Researcher: The target is a Primase C-terminal 2 domain-containing protein from Alphaproteobacteria.

Target sequence: MTKPLQALWWLKKGGFRVGPEWDQAHNICQTMEGVKAFDWVHALAHWIEADFGNADYWYRQAGERRTKPSVAEEWAHMVDVLGNKP

Starting minibinder: MIEVTLYNKDGEELFSIIVPEEDLPDLREFFALIGKGQTLIAVIRSKDEDGNIVETEFLFRVDEDGNIKILKEKTRIIEVN

Predicted starting complex, target first:
């Protein structure tokens, strides 16, 4: 599945700020709610906007936890995991 | 605008996006994160001044430090008119 990586690209291109790039990433995540990779990125999108309630919801849906102290580090972790899936 | 598709060495698509050409340096960095320690294939498609599709395929390796080494590069022009 290549779409979660597309969403991650958009989040970084937008500087980890809400805006048109964030909207692109968020729209991608909304296309496949319930698919763990999409839900994981969805959680990051809400972290970026400081909507921690929704971020926690989507982490739970993805079966993941926040593991890094910053958005940028969590983003890089997601890219590493999703890009290197054997 | 360019279309960039990334494949692993087994031919599975990992990533595809359409972006302005000025995004290529940032995409290169993104590919380094995706492909650390691996050999990957990137296919870049754009249109030339005549409307023909120019396709360039890169076979490249990313080392553990994120450095990219181009192993092979092939360009072809696909005439659409």
């Amino acid at each position: 599945m290549t779409k979660p990586l597309q969403a991650l690209w958009w989040l970084k291109k937008g500087g980890f700020r809400v805006g048109p790039e964030w909207d692109q990433a968020h729209n991608i995540c909304q296309t496949m709610e319930g698919v763990k990779a999409f839900d994981w990125v969805h959680a990051l999108a809400h972290w970026i906007e400081a909507d921690f309630g929704n971020a926690d919801y989507w982490y739970r849906q993805a079966g993941e936890r926040r593991t890094k102290p910053s958005v940028a580090e969590e983003w890089a972790h997601m890219v590493d995991v999703l890009g290197n899936k054997p | 605008m360019i279309e960039v598709t990334l494949y692993n060495k087994d031919g599975e698509e990992l990533f595809s996006i359409i972006v302005p050409e000025e995004d290529l340096p940032d995409l290169r960095e993104f590919f380094a994160l995706i492909g650390k320690g691996q050999t990957l294939i990137a296919v870049i498609r754009s249109k030339d001044e005549d409307g023909n599709i120019v396709e360039t395929e890169f076979l490249f390796r990313v080392d553990e430090d994120g450095n990219i080494k181009i192993l092979k590069e092939k360009t072809r022009i696909i005439e659409v008119n």

Modeller: All structures and outcomes here are computed predictions, not measurements.

Researcher: The first mutant of the binder has methionine in place of Phe15, a strand residue touching the target's Leu5, Gln6 and Trp9, and glutamate in place of Asp65, in a loop with no steady target contact. What happens?

Modeller: Predicted binding is stronger, and this becomes the template for further edits. Met15 keeps target Leu5 and Gln6 but leaves Trp9, while the binder's Phe30 gains target Leu8. Flexible methionine may let that ring settle better, though Glu65, still away from the target, could contribute.

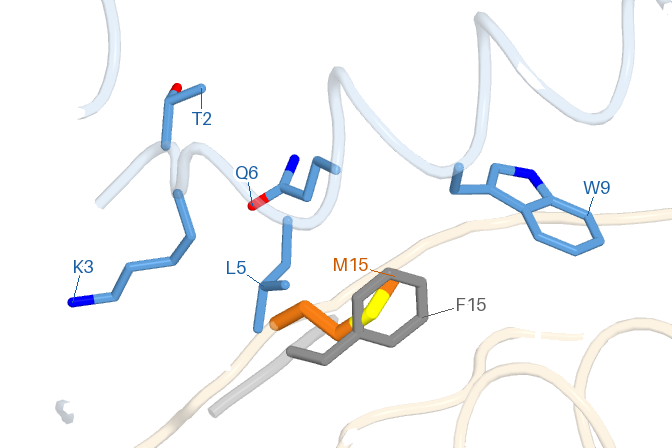
Methionine in place of binder Phe15, with the old side chain gray, the new one orange, and target Leu5, Gln6 and Trp9 among the residues in blue. In every panel, a dashed line is a polar contact in that particular model; the description keeps to bonds found in a majority of the models.

Researcher: What about tyrosine in place of Asn8, which grazes target Pro86, with asparagine in place of Leu33, which rests on target Trp75?

Modeller: Predicted binding is much weaker. Tyr8 hydrogen-bonds to the backbone of target Gly83 and touches Lys85, but Asn33 has no steady contact. Losing a hydrophobic partner for Trp75 may outweigh the gains.

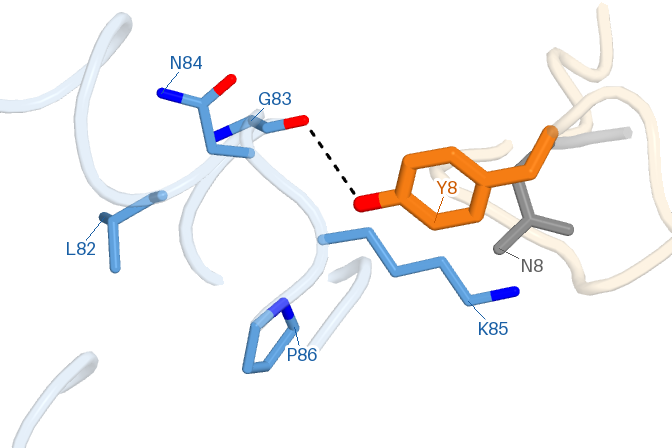
Tyrosine in place of Asn8, near target Gly83, Lys85 and Pro86.

Researcher: Phe30, on the binder's first helix, sits against target Leu8, Trp9, Trp75 and Val79. How does isoleucine do there?

Modeller: It gives far weaker predicted binding, with no reliable placement of the binder. A short, branched side chain probably cannot span this hydrophobic patch as the ring does.

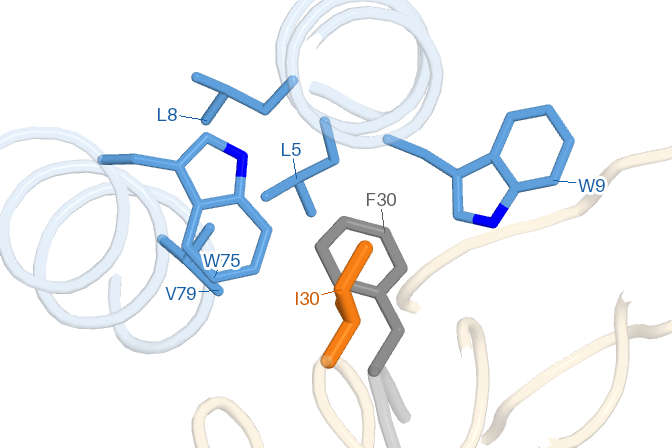
Isoleucine in place of Phe30, with target Leu5, Leu8, Trp9, Trp75 and Val79.

Researcher: On the same helix, Asp26 touches target Trp9, and Ile34 touches target Leu5. Suppose tyrosine replaces both.

Modeller: The pair is predicted to bind much more weakly. Tyr26 keeps Trp9, and Tyr34 adds target Val79 and Gly83. However, the binder's Met15 loses target Leu5 and its Phe30 loses Leu8, so the added bulk may disturb the existing fit.

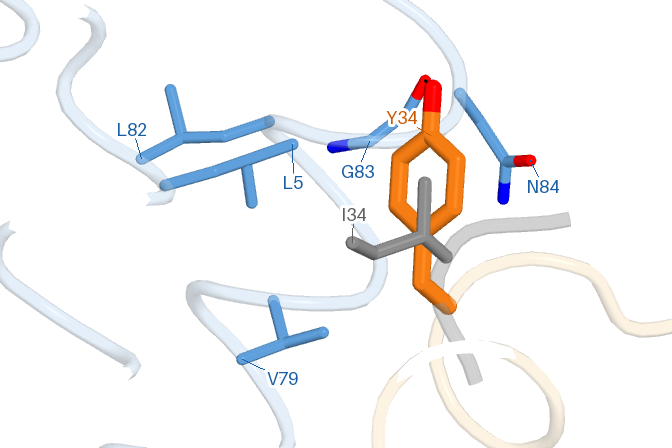
Tyrosine in place of Ile34, near target Leu5, Val79 and Gly83.

Researcher: And tryptophan in place of Leu27, another helix residue against target Trp9?

Modeller: Predicted binding weakens sharply, and the complex has no dependable arrangement. The double ring is probably too large for the space beside Trp9.

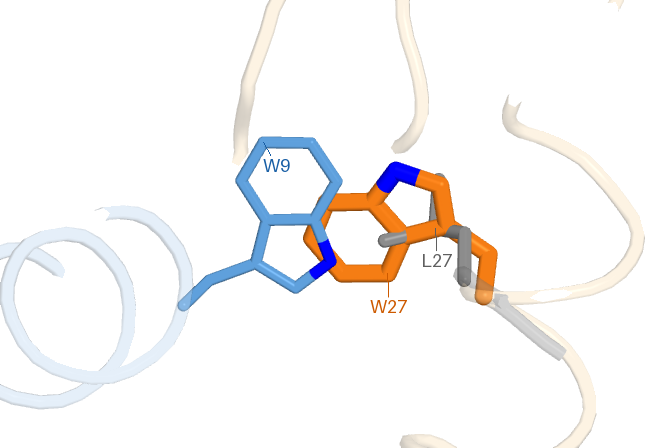
Tryptophan in place of Leu27, with target Trp9.

Researcher: What does glutamate in place of Asp26 do, at that contact with target Trp9?

Modeller: It strengthens predicted binding and joins the template. Glu26 still touches Trp9 and adds a salt bridge to target Lys13. The extra carbon plausibly lets it lie along the ring while reaching the lysine.

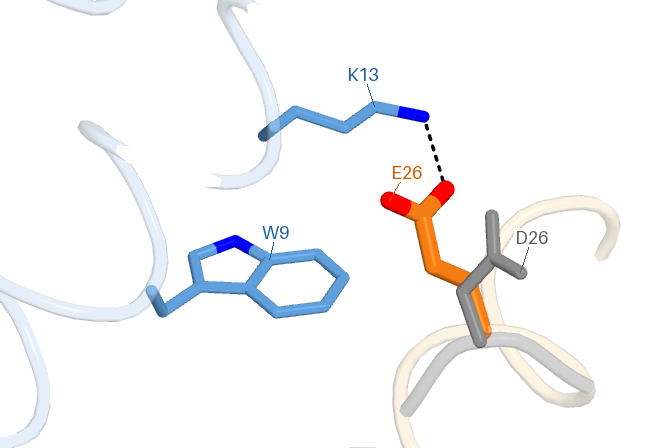
Glutamate in place of Asp26, with target Trp9 and Lys13.

Researcher: Next is phenylalanine in place of Met15, which touches target Leu5 and Gln6, with tyrosine in place of Asp23, which forms a salt bridge with target Lys13.

Modeller: Predicted binding is far weaker. Both rings reach target Trp9, and Tyr23 touches Lys13 without pairing charges. The binder's Glu26 loses Trp9, while its Phe30 and Ile34 lose target Leu8 and Leu5, respectively. Crowding or the missing charge could be responsible.

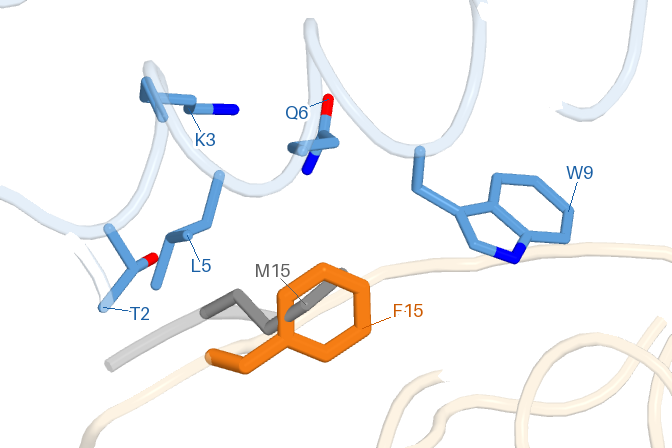
Phenylalanine in place of Met15, near target Leu5, Gln6 and Trp9.

Researcher: How about alanine in place of Asp23, that partner of target Lys13, and phenylalanine in place of Leu33, the contact with target Trp75?

Modeller: Much weaker binding is predicted. Ala23 touches target Trp9 but cannot form the salt bridge. Phe33 spreads over target Trp75, Ala76 and Val79, while the binder's Phe30 loses target Leu8. The larger ring may shift the helix, but either edit could carry the cost.

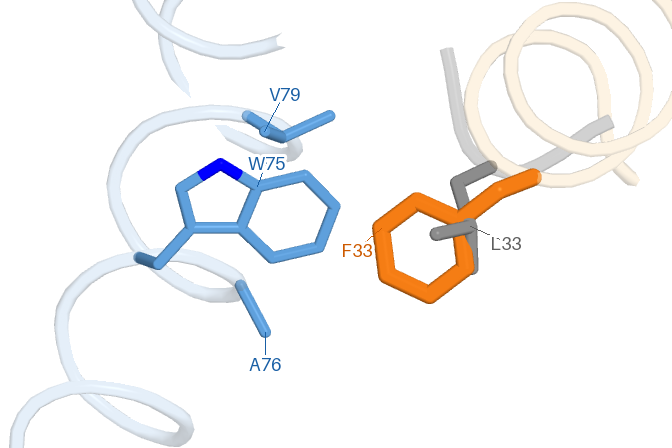
Phenylalanine in place of Leu33, with target Trp75, Ala76 and Val79.

Researcher: Glu26 lies on target Trp9 and pairs with target Lys13. What if it becomes arginine?

Modeller: That mutant's predicted binding is a great deal weaker. Arg26 keeps Trp9 but loses the salt bridge, and its positive charge probably repels the lysine.

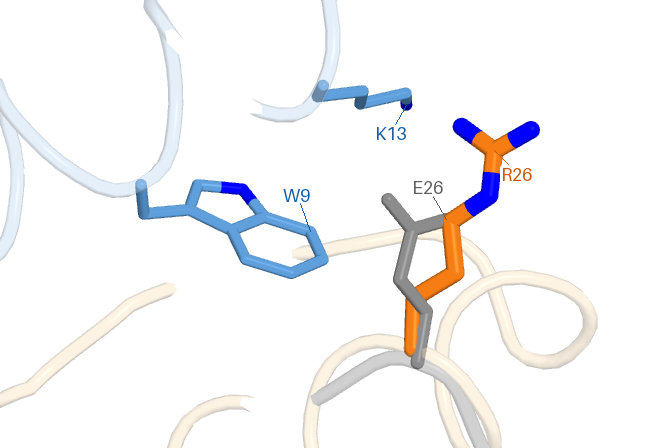
Arginine in place of Glu26, with target Trp9 and Lys13.

Researcher: Consider leucine in place of both Ser16, whose backbone hydrogen-bonds to target Gln6, and Phe30, which now touches target Leu5, Leu8, Trp9, Trp75 and Val79.

Modeller: Predicted binding is much weaker. Leu16 preserves the bond, which needs only the backbone. Leu30 loses target Leu5 and Leu8, making it the likelier cause, especially since isoleucine alone there also sharply weakens predicted binding.

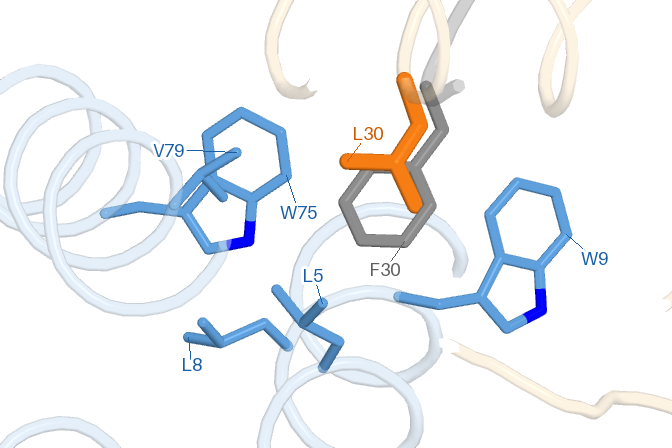
Leucine in place of Phe30, with target Leu5, Leu8, Trp9, Trp75 and Val79.

Researcher: What about aspartate in place of Glu26 and valine in place of Leu27? Both old residues touch target Trp9, and Glu26 also pairs with target Lys13.

Modeller: The prediction is far weaker binding. Both shorter side chains still reach Trp9, but the salt bridge from position 26 disappears. Aspartate is already known to be less favored there, and valine may add to the loss by covering the ring less well.

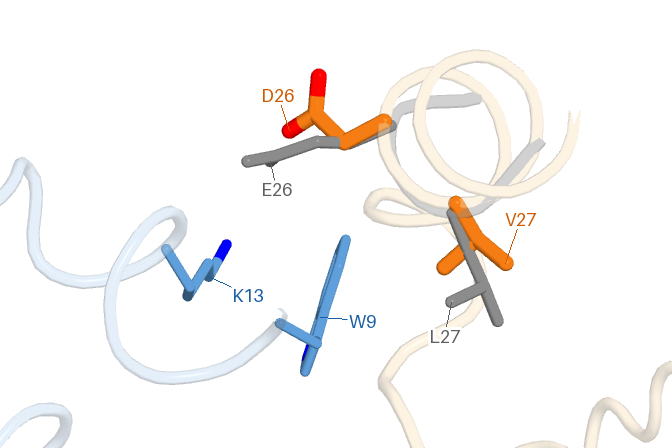
Aspartate in place of Glu26 and valine in place of Leu27, with target Trp9 and Lys13.

Researcher: Now take phenylalanine in place of Val19, a strand residue brushing target Trp9, and valine in place of Leu33, which meets target Trp75.

Modeller: Together they greatly weaken predicted binding. Phe19 finds no steady target contact, and Val33 trades Trp75 for target Val79. Valine may be too short, or Phe19 may strain the binder's own packing.

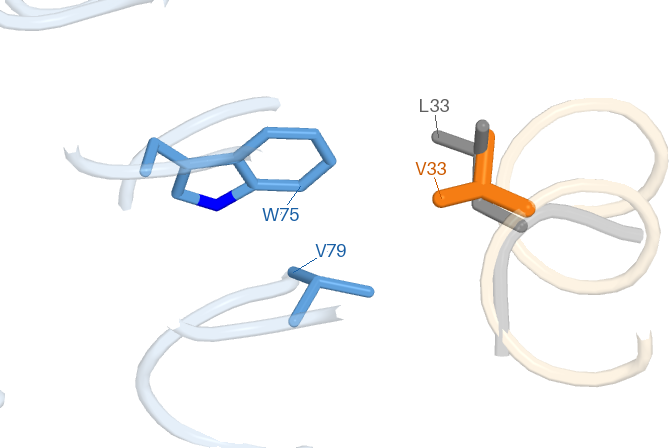
Valine in place of Leu33, with target Trp75 and Val79.

Researcher: And phenylalanine in place of Met15, by target Leu5 and Gln6, with isoleucine in place of Leu27, by target Trp9?

Modeller: Predicted binding comes out far weaker. Both new residues touch Trp9, yet the binder's Phe30 and Ile34 again lose target Leu8 and Leu5. That recurring pattern suggests Phe15 obstructs the helix, although isoleucine's different branching could matter too.

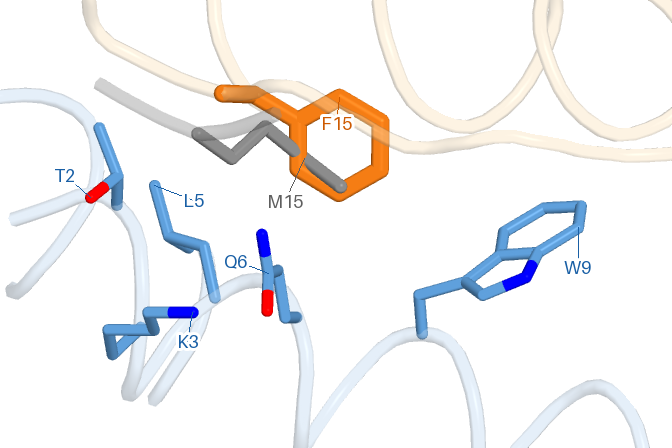
Phenylalanine in place of Met15, with target Thr2, Lys3, Leu5, Gln6 and Trp9.

Researcher: How does glutamine fare in place of Glu26, between target Trp9 and Lys13?

Modeller: Predicted binding is essentially unchanged, so the template keeps glutamate. Gln26 touches Trp9 without a salt bridge. Glutamate's advantage over aspartate may therefore owe more to length than to charge pairing.

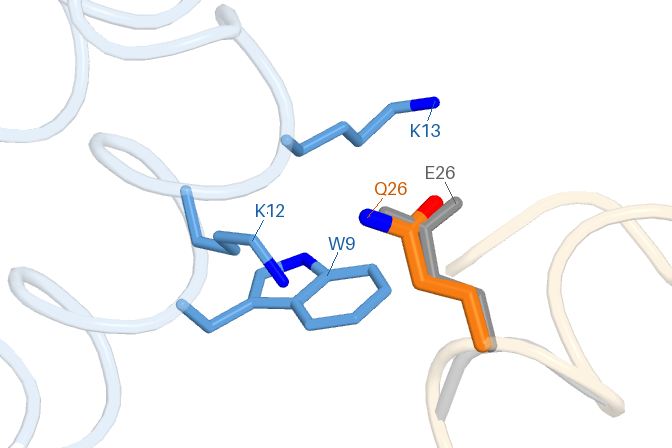
Glutamine in place of Glu26, with target Trp9, Lys12 and Lys13.

Researcher: And alanine in place of Glu26, at those same contacts?

Modeller: Predicted binding is weaker, though the loss is smaller than with arginine. Ala26 still touches target Trp9, but a methyl group presumably covers less of it and offers Lys13 no polar partner.

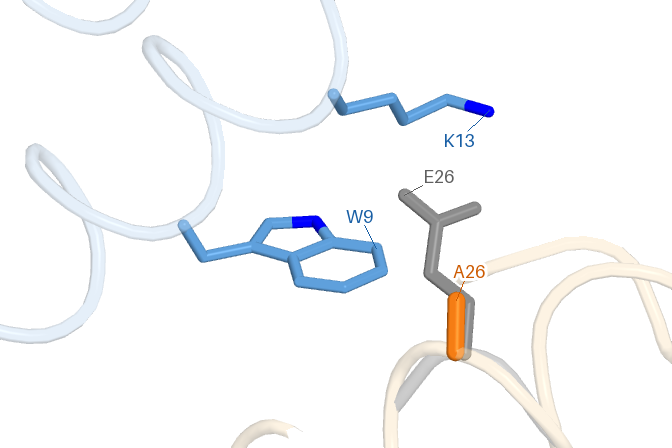
Alanine in place of Glu26, with target Trp9 and Lys13.

Researcher: Another mutant has arginine in place of Glu13, a loop residue skimming target Met1 and Lys3, and leucine in place of Ile17, a strand residue against target Trp9 and Trp10.

Modeller: It is predicted to bind far more weakly. Both positions keep their partners, so the contacts explain little. Arginine may repel target Lys3, or leucine may suit the strand less well than isoleucine.

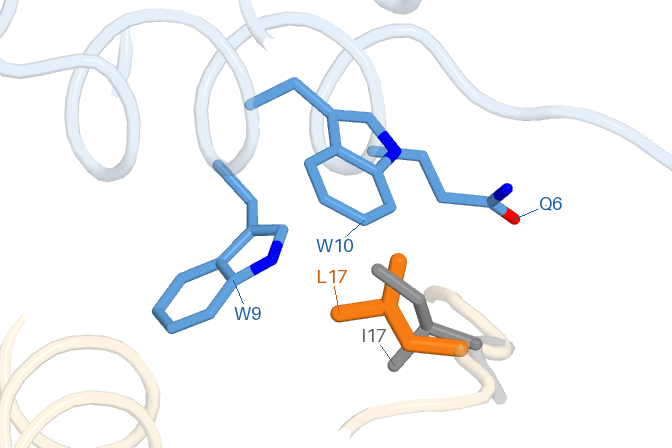
Leucine in place of Ile17, with target Gln6, Trp9 and Trp10.

Researcher: What follows from phenylalanine in place of Asp23, which pairs with target Lys13, and asparagine in place of Ile34, which touches target Leu5?

Modeller: Predicted binding weakens greatly, and the binder's position is uncertain. The edits remove a negative charge near a lysine and put a polar group at a hydrophobic contact, and either could be damaging.

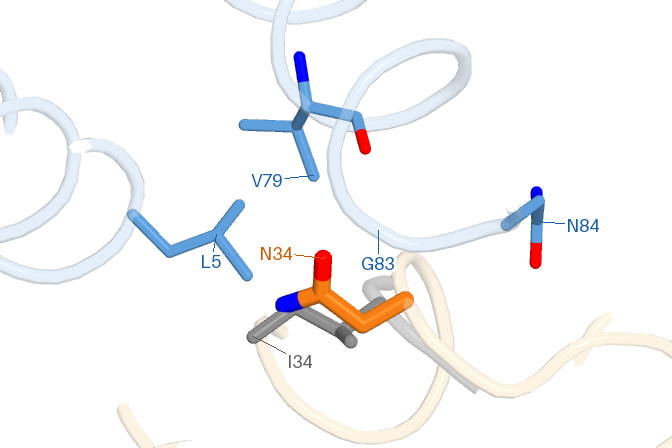
Asparagine in place of Ile34, near target Leu5, Val79, Gly83 and Asn84.

Researcher: Suppose valine replaces Ile34, against target Leu5, and lysine replaces Gln38, a strand residue that hydrogen-bonds to target Asn84 and the Gly83 backbone.

Modeller: Stronger binding is predicted, and both edits enter the template. Val34 and Lys38 keep those contacts, while the binder's Glu12 gains target Pro86 and its Phe30 loses target Val79. The contacts give no clear cause. Valine may fit more easily, or lysine's charge may suit the end of the target helix, where backbone carbonyls are exposed.

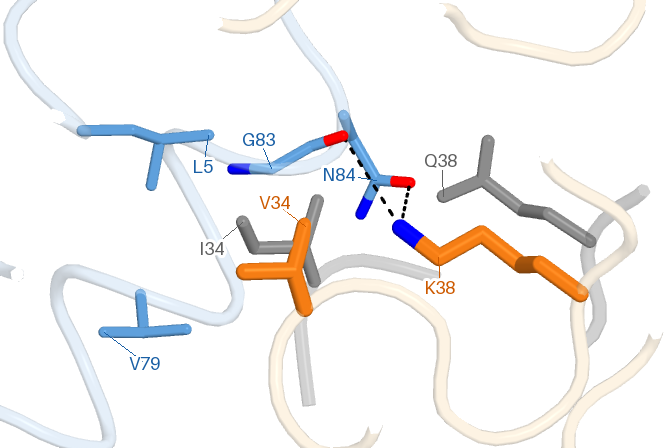
Valine in place of Ile34 and lysine in place of Gln38, with target Leu5, Val79, Gly83 and Asn84.

Researcher: What about glutamine in place of Leu40 and alanine in place of Lys47, strand residues with no steady target contact?

Modeller: Predicted binding stays about level, and the template is unchanged. Gln40 just brushes target Gly83 and Ala47 makes no lasting contact, so both probably lie outside the main interface.

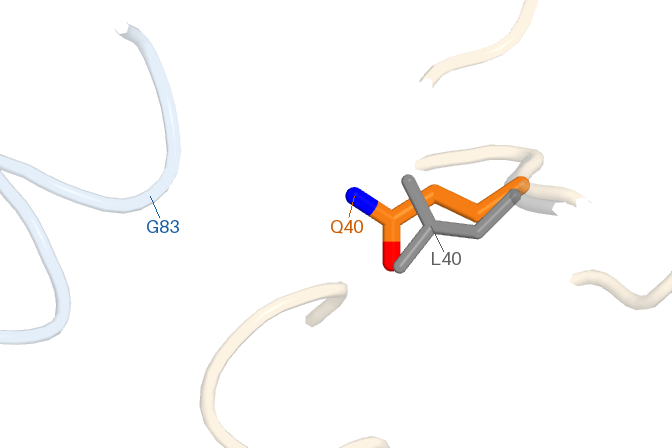
Glutamine in place of Leu40, with target Gly83.

Researcher: Which design is best overall?

Modeller: The template carrying Met15, Glu26, Val34, Lys38 and Glu65. Its interface is confidently modelled, and its predicted binding is far stronger than the starting design's.

Final sequence: MIEVTLYNKDGEELMSIIVPEEDLPELREFFALVGKGKTLIAVIRSKDEDGNIVETEFLFRVDEEGNIKILKEKTRIIEVN

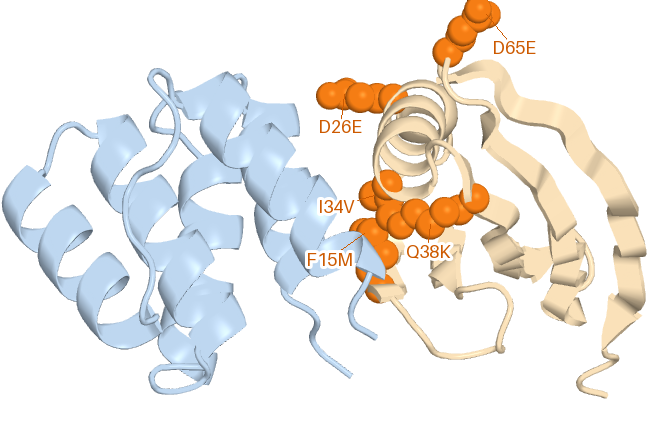
The final complex, with the target pale blue, the binder pale orange and the side chains that differ from the start as orange spheres.

Researcher: What does this target want from a binder?

Modeller: The predictions favor a closely fitted hydrophobic surface around the target's Trp9. The binder's Phe30 is central, reaching target Leu5, Leu8, Trp9 and Trp75. Around it, the favored binder residues are Leu27 against Trp9, Ile17 against Trp9 and Trp10, Leu33 against Trp75, and flexible Met15 and compact Val34 against Leu5.

At the rim, they favor glutamate or glutamine at binder position 26, with Asp23 pairing with target Lys13. The binder's Ser16 backbone bonds to target Gln6, and its Lys38 to target Gly83 and Asn84. Several of these preferences come only from paired edits and are less certain.

The clearest things to avoid are a smaller aliphatic residue at binder position 30, tryptophan at 27, and arginine or a short side chain at 26. Mutants with aromatic rings added around the central patch, or asparagine at 33 or 34, also have much weaker predicted binding, even when they gain new contacts.